# Mutating a minibinder against PduH

The target is the PduH protein from Mycobacteriaceae.

Target sequence: MSRDKGPTRPVIVVASVAAGPIEDAVLAGIEEEGVPFVVDRDVDRAEGADAAALARVAALRSPLGVGVGIDAAQGICVQPEKVADPMADLMSPPGAGAETARVLGHDAARICVGLPLKGAGRRGT

Starting binder, the first reference: GRFKDDEDGISQEMFLNVDDGKVYVLMMVSSNDTGDVFGSAVDAKSPKEAIKKLEEKLKYMEDYEEKVVKAYKKLNKKAIKEILEAQ

None of these binders was made or tested; structures and outcomes alike are computed predictions.

1. Binder Phe15 rests against target Val83 and Ala84, and binder Gly39 shares a backbone hydrogen bond with target Leu117. Would Phe15Tyr with Gly39Ser make a poorer binder? Yes, a far poorer one is predicted, with no reliable placement on the target. Pairing the backbones may leave no room for a side chain at 39, though neither mutation is isolated.

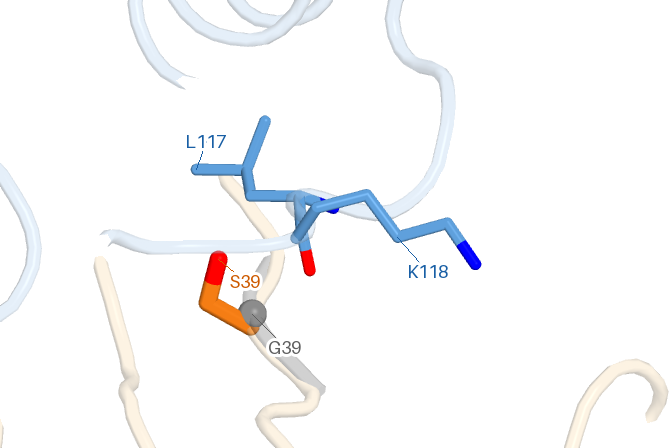
Gly39Ser overlaid on the reference pose near target Leu117 and Lys118, with the old residue gray, the new one orange and the target blue. Only one of the repeated predictions is pictured each time, with dashes for its possible hydrogen bonds; some don't hold up in repeat predictions, and the text doesn't count them.

2. Binder Ala41 touches target Ile111. Is the Ala41Val design a stronger binder than the reference, or a weaker one? Weaker, by prediction. Valine reaches target Leu117 as well as Ile111, but binder Glu13 loses its hydrogen bond to the target's Ala88 backbone. The branched side chain may nudge the partners out of alignment.

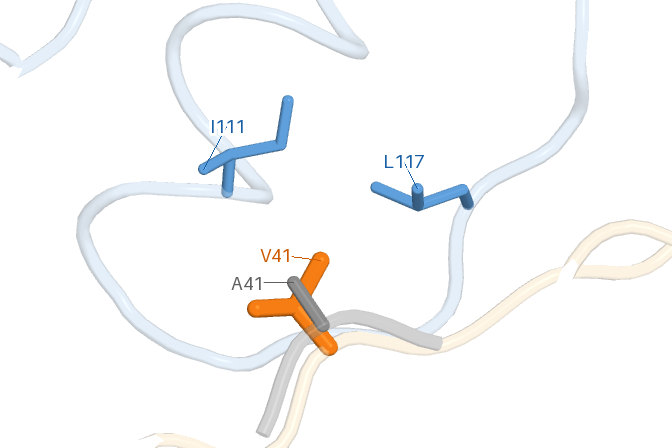
Ala41Val beside target Ile111 and Leu117.

3. Binder Gly39 pairs with the target's Leu117 backbone, while binder Lys57 only grazes target Gly114. What is the expected effect of Gly39Glu with Lys57Gln? Binding is expected to fall sharply, and no convincing complex forms. Forcing a charged side chain into a tight, largely nonpolar site is the likelier cause.

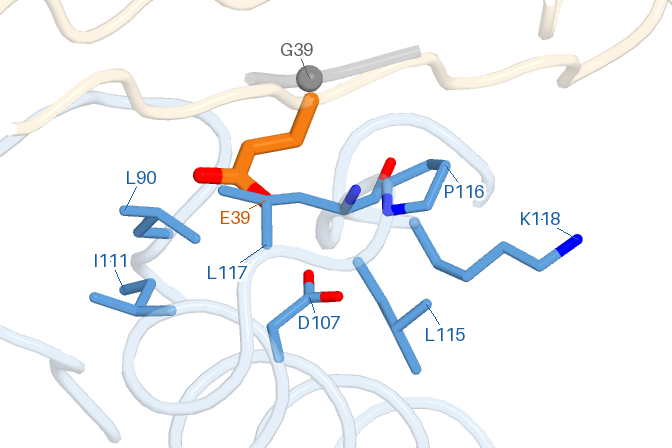
Gly39Glu overlaid on the reference pose, among target residues including Asp107, Ile111 and Leu117.

4. Suppose Phe15Tyr and Phe38Leu replace the binder rings that meet target Val83 and Ala84, and Pro116, respectively. Would binding suffer? Yes, it is predicted to weaken. Tyr15 hydrogen-bonds to the target's Lys82 backbone, but Leu38 only brushes target Pro116 and Leu117. Aromatic rings sit well against proline, so that lost packing may outweigh the new bond.

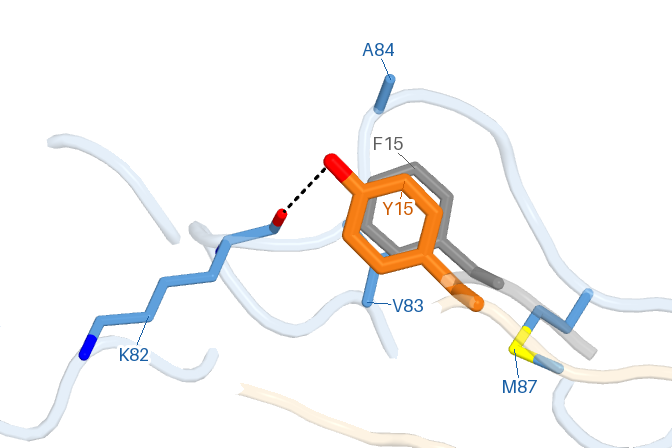
Phe15Tyr with target Lys82, Val83, Ala84 and Met87.

5. Binder Arg2 hydrogen-bonds to the target's Asp85 backbone; binder Glu13 lies against target Met87 and bonds to the Ala88 backbone. Does Arg2Lys with Glu13Trp strengthen or weaken binding? It greatly weakens predicted binding, leaving no dependable pose. Bulky tryptophan may disrupt the polar contacts, and lysine may not reproduce arginine's bonding; their effects cannot be separated.

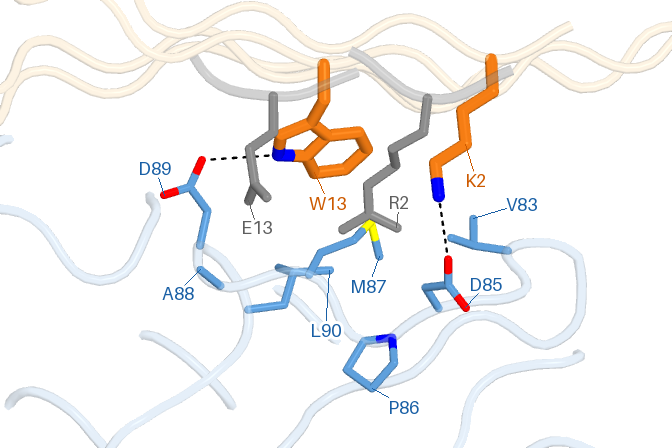
Glu13Trp and Arg2Lys near target Asp85, Met87 and Ala88.

6. Binder Asp43 forms a salt bridge with target Lys82. What should Asp43Trp do to binding? It is expected to diminish binding greatly. Tryptophan still touches the lysine but cannot pair with its charge, which suggests that the negative charge matters more here than added surface.

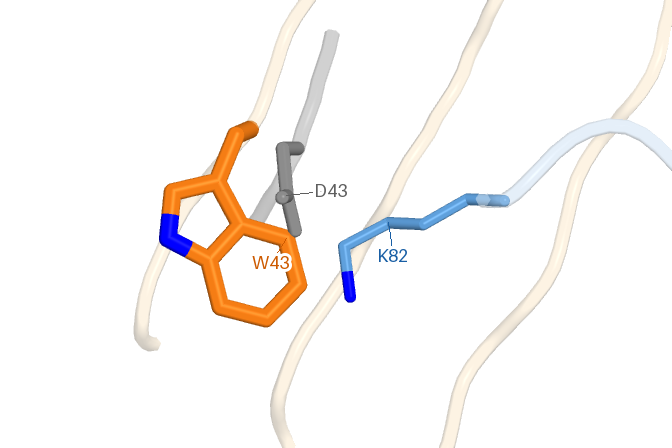
Asp43Trp beside target Lys82.

7. Suppose the binder carries Phe15Tyr, at its contact with target Val83 and Ala84, and Gly39Leu, at its backbone bond to target Leu117. Would it bind less well? Yes, far less well in the prediction, with no credible docking. Tyr15 allows a complex in design 4, so suspicion again falls on replacing the glycine.

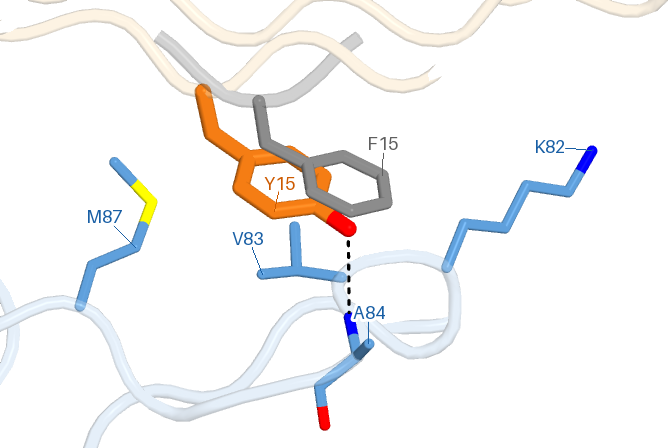
Phe15Tyr near target Lys82, Val83, Ala84 and Met87.

8. Binder Lys22 has no lasting contact with the target. Which describes the Lys22Glu design, stronger or weaker? Stronger, as modelled, and it becomes the reference. Glu22 makes no steady contact either, and binder Glu13 loses its bond to target Ala88, so the contacts do not explain the gain. A longer-range charge effect is possible.

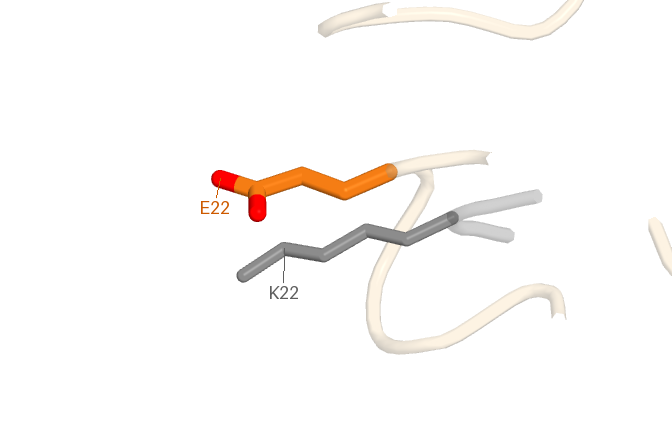
Lys22Glu, with no target residue near enough to draw.

9. In this reference, binder Phe15 touches target Lys82 and Val83, and binder Met28 touches target Asp89 and Leu117. What is expected of Phe15Ile with Met28Lys? A large drop in predicted binding, with no trustworthy pose. Isoleucine gives up the flat ring, and lysine may bury a charge beside the target's leucine; either could be responsible.

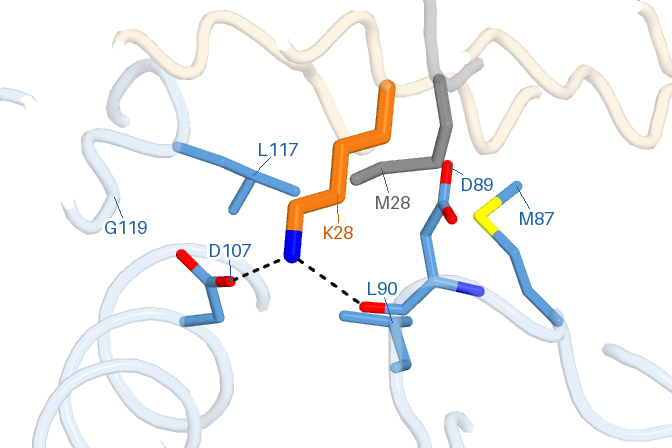
Met28Lys among target Met87, Asp89, Leu90 and Leu117.

10. Binder Val37 lies against target Lys118 and Gly119. Would Val37Lys make a poorer binder? No, it is predicted to be about as good, and the reference stays. Lys37 gains a salt bridge with target Asp89 and a hydrogen bond to the target's Ala120 backbone. The cost of ordering a flexible lysine and stripping its water may cancel these gains.

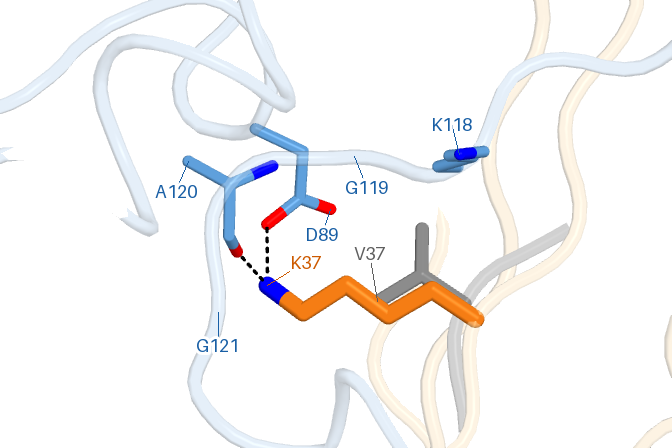
Val37Lys with target Asp89, Lys118, Gly119 and Ala120.

11. Met28Val shortens the binder side chain that reaches target Asp89 and Leu117. Is this design stronger or weaker than the reference? Its predicted binding is much weaker, and its placement is uncertain. This single mutation shows that position 28 matters, probably because methionine's long, flexible chain fills a space that valine cannot.

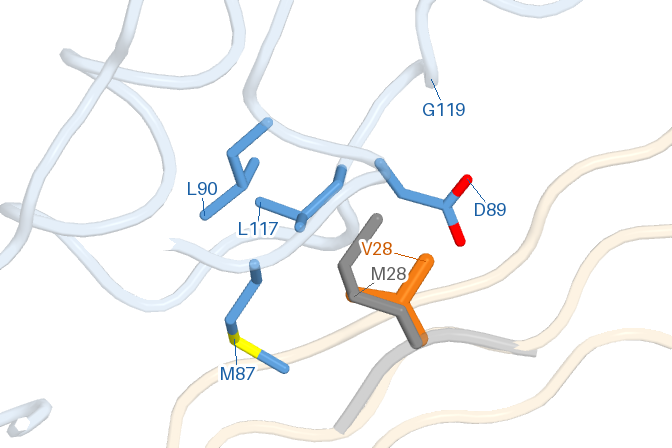
Met28Val among target Met87, Asp89, Leu90 and Leu117.

12. Binder Ser11 and Asn32 each just skim target Arg122. What is the expected effect of Ser11Arg with Asn32Lys? They are expected to enhance binding, and both join Glu22 in the reference. Arg11 forms a salt bridge with target Asp89, Lys32 makes a backbone hydrogen bond with target Gly124, and binder Asp6 now pairs with target Arg122. This wider grip seems to outweigh bringing Arg11 near that positive arginine, though neither mutation can be credited alone.

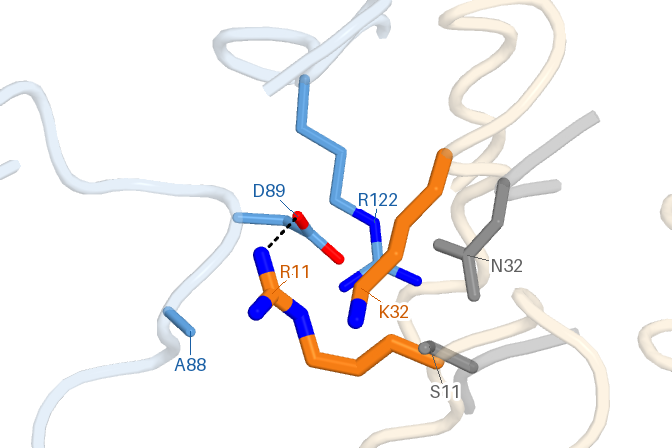
Asn32Lys and Ser11Arg with target Ala88, Asp89 and Arg122.

13. Binder Val29 makes only glancing contact with target Asp89. Suppose Val29Asn is introduced: would binding be poorer? Yes, far poorer by prediction. Asn29 holds no steady target contact, and salt bridges from binder Arg2 and Asp6 to target Asp85 and Arg122 disappear. Asparagine suits strands less well than valine and may unsettle the binder's sheet.

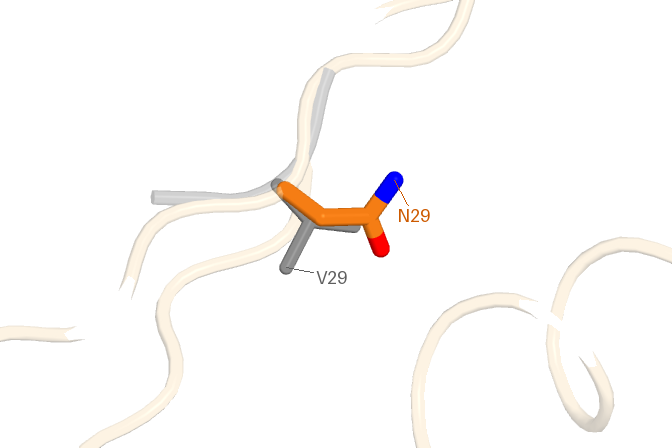
Val29Asn, with no target residue within drawing distance.

14. Binder Phe15 meets target Lys82 and Val83, and binder Val37 meets target Asp89, Lys118 and Gly119. Does Phe15Pro with Val37Trp give a stronger or a weaker binder? A much weaker one is predicted. Trp37 spreads across the target and hydrogen-bonds to its Asp89, but binder Asp6 and Arg11 lose contacts with target Arg122. Proline may distort its strand, or tryptophan may displace that arginine.

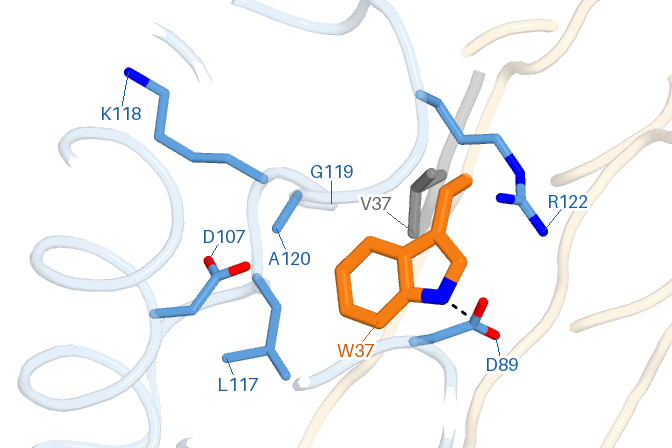
Val37Trp near target Asp89, Leu117, Lys118, Gly119 and Arg122.

15. Binder Leu26 nestles against target Pro80, Val83 and Met87. How should Leu26Tyr affect binding? It is expected to reduce binding severely. Tyrosine keeps target Met87 but trades Pro80 and Val83 for Leu90 and Leu117, and binder Asp6 loses its salt bridge. The larger, polar-tipped ring probably does not fit the nonpolar hollow.

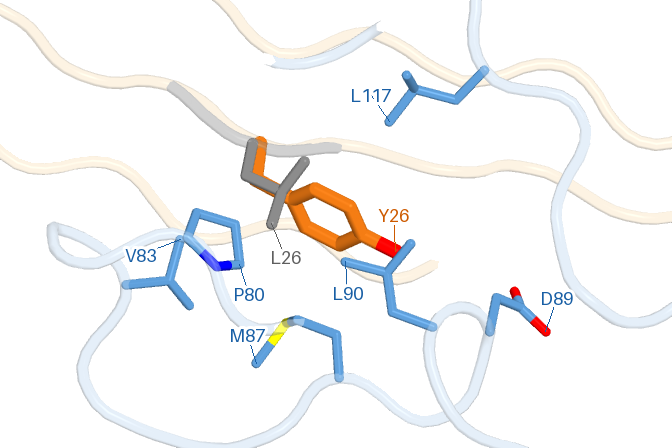
Leu26Tyr among target Pro80, Val83, Met87, Leu90 and Leu117.

16. Binder Ser40 lightly brushes target Leu117, and binder Lys53 has no consistent target contact. Would Ser40Met with Lys53Leu make a poorer binder? No, predicted binding is about the same, and the reference stands. Met40 settles against target Leu115 and Pro116, Leu53 gains no contact, and binder Lys32 loses its bond to target Gly124. Gain and loss may offset each other.

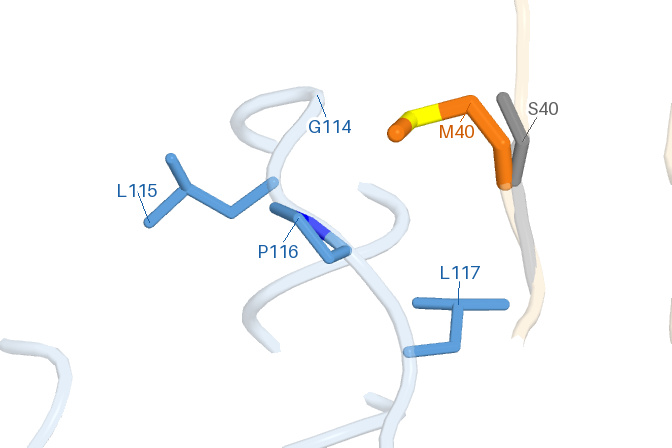
Ser40Met beside target Gly114, Leu115, Pro116 and Leu117.

The best overall is design 12, which carries Ser11Arg, Lys22Glu and Asn32Lys and is predicted to bind far better than the starting binder.

Final sequence: GRFKDDEDGIRQEMFLNVDDGEVYVLMMVSSKDTGDVFGSAVDAKSPKEAIKKLEEKLKYMEDYEEKVVKAYKKLNKKAIKEILEAQ

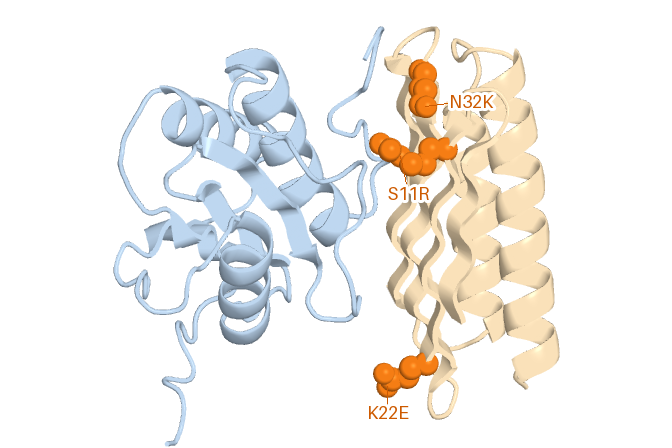
The final complex, with the target pale blue, the binder pale orange and the side chains changed from the start as orange spheres.

Against this target, the predictions favor a binder sheet with a closely fitted nonpolar center: leucine at 26 against target Pro80, Val83 and Met87, long methionine at 28 reaching target Leu117, and small alanine at 41 against target Ile111. They also favor keeping glycine at 39 for backbone pairing and phenylalanine at 15 and 38, although these positions change only in double mutants.

Around that center, they favor complementary charges: binder Asp43 with target Lys82 and, less directly supported, binder Arg2, Asp6 and Arg11 with target Asp85, Arg122 and Asp89, respectively. The predicted gains come from the edge, with Arg11 and Lys32 together, and from Glu22 outside the interface. The predictions disfavor enlarging positions 26 and 41, shortening 28, removing the charge at 43, and putting poor strand formers in the sheet. Extra contacts, as at 37 and 40, do not by themselves ensure better predicted binding.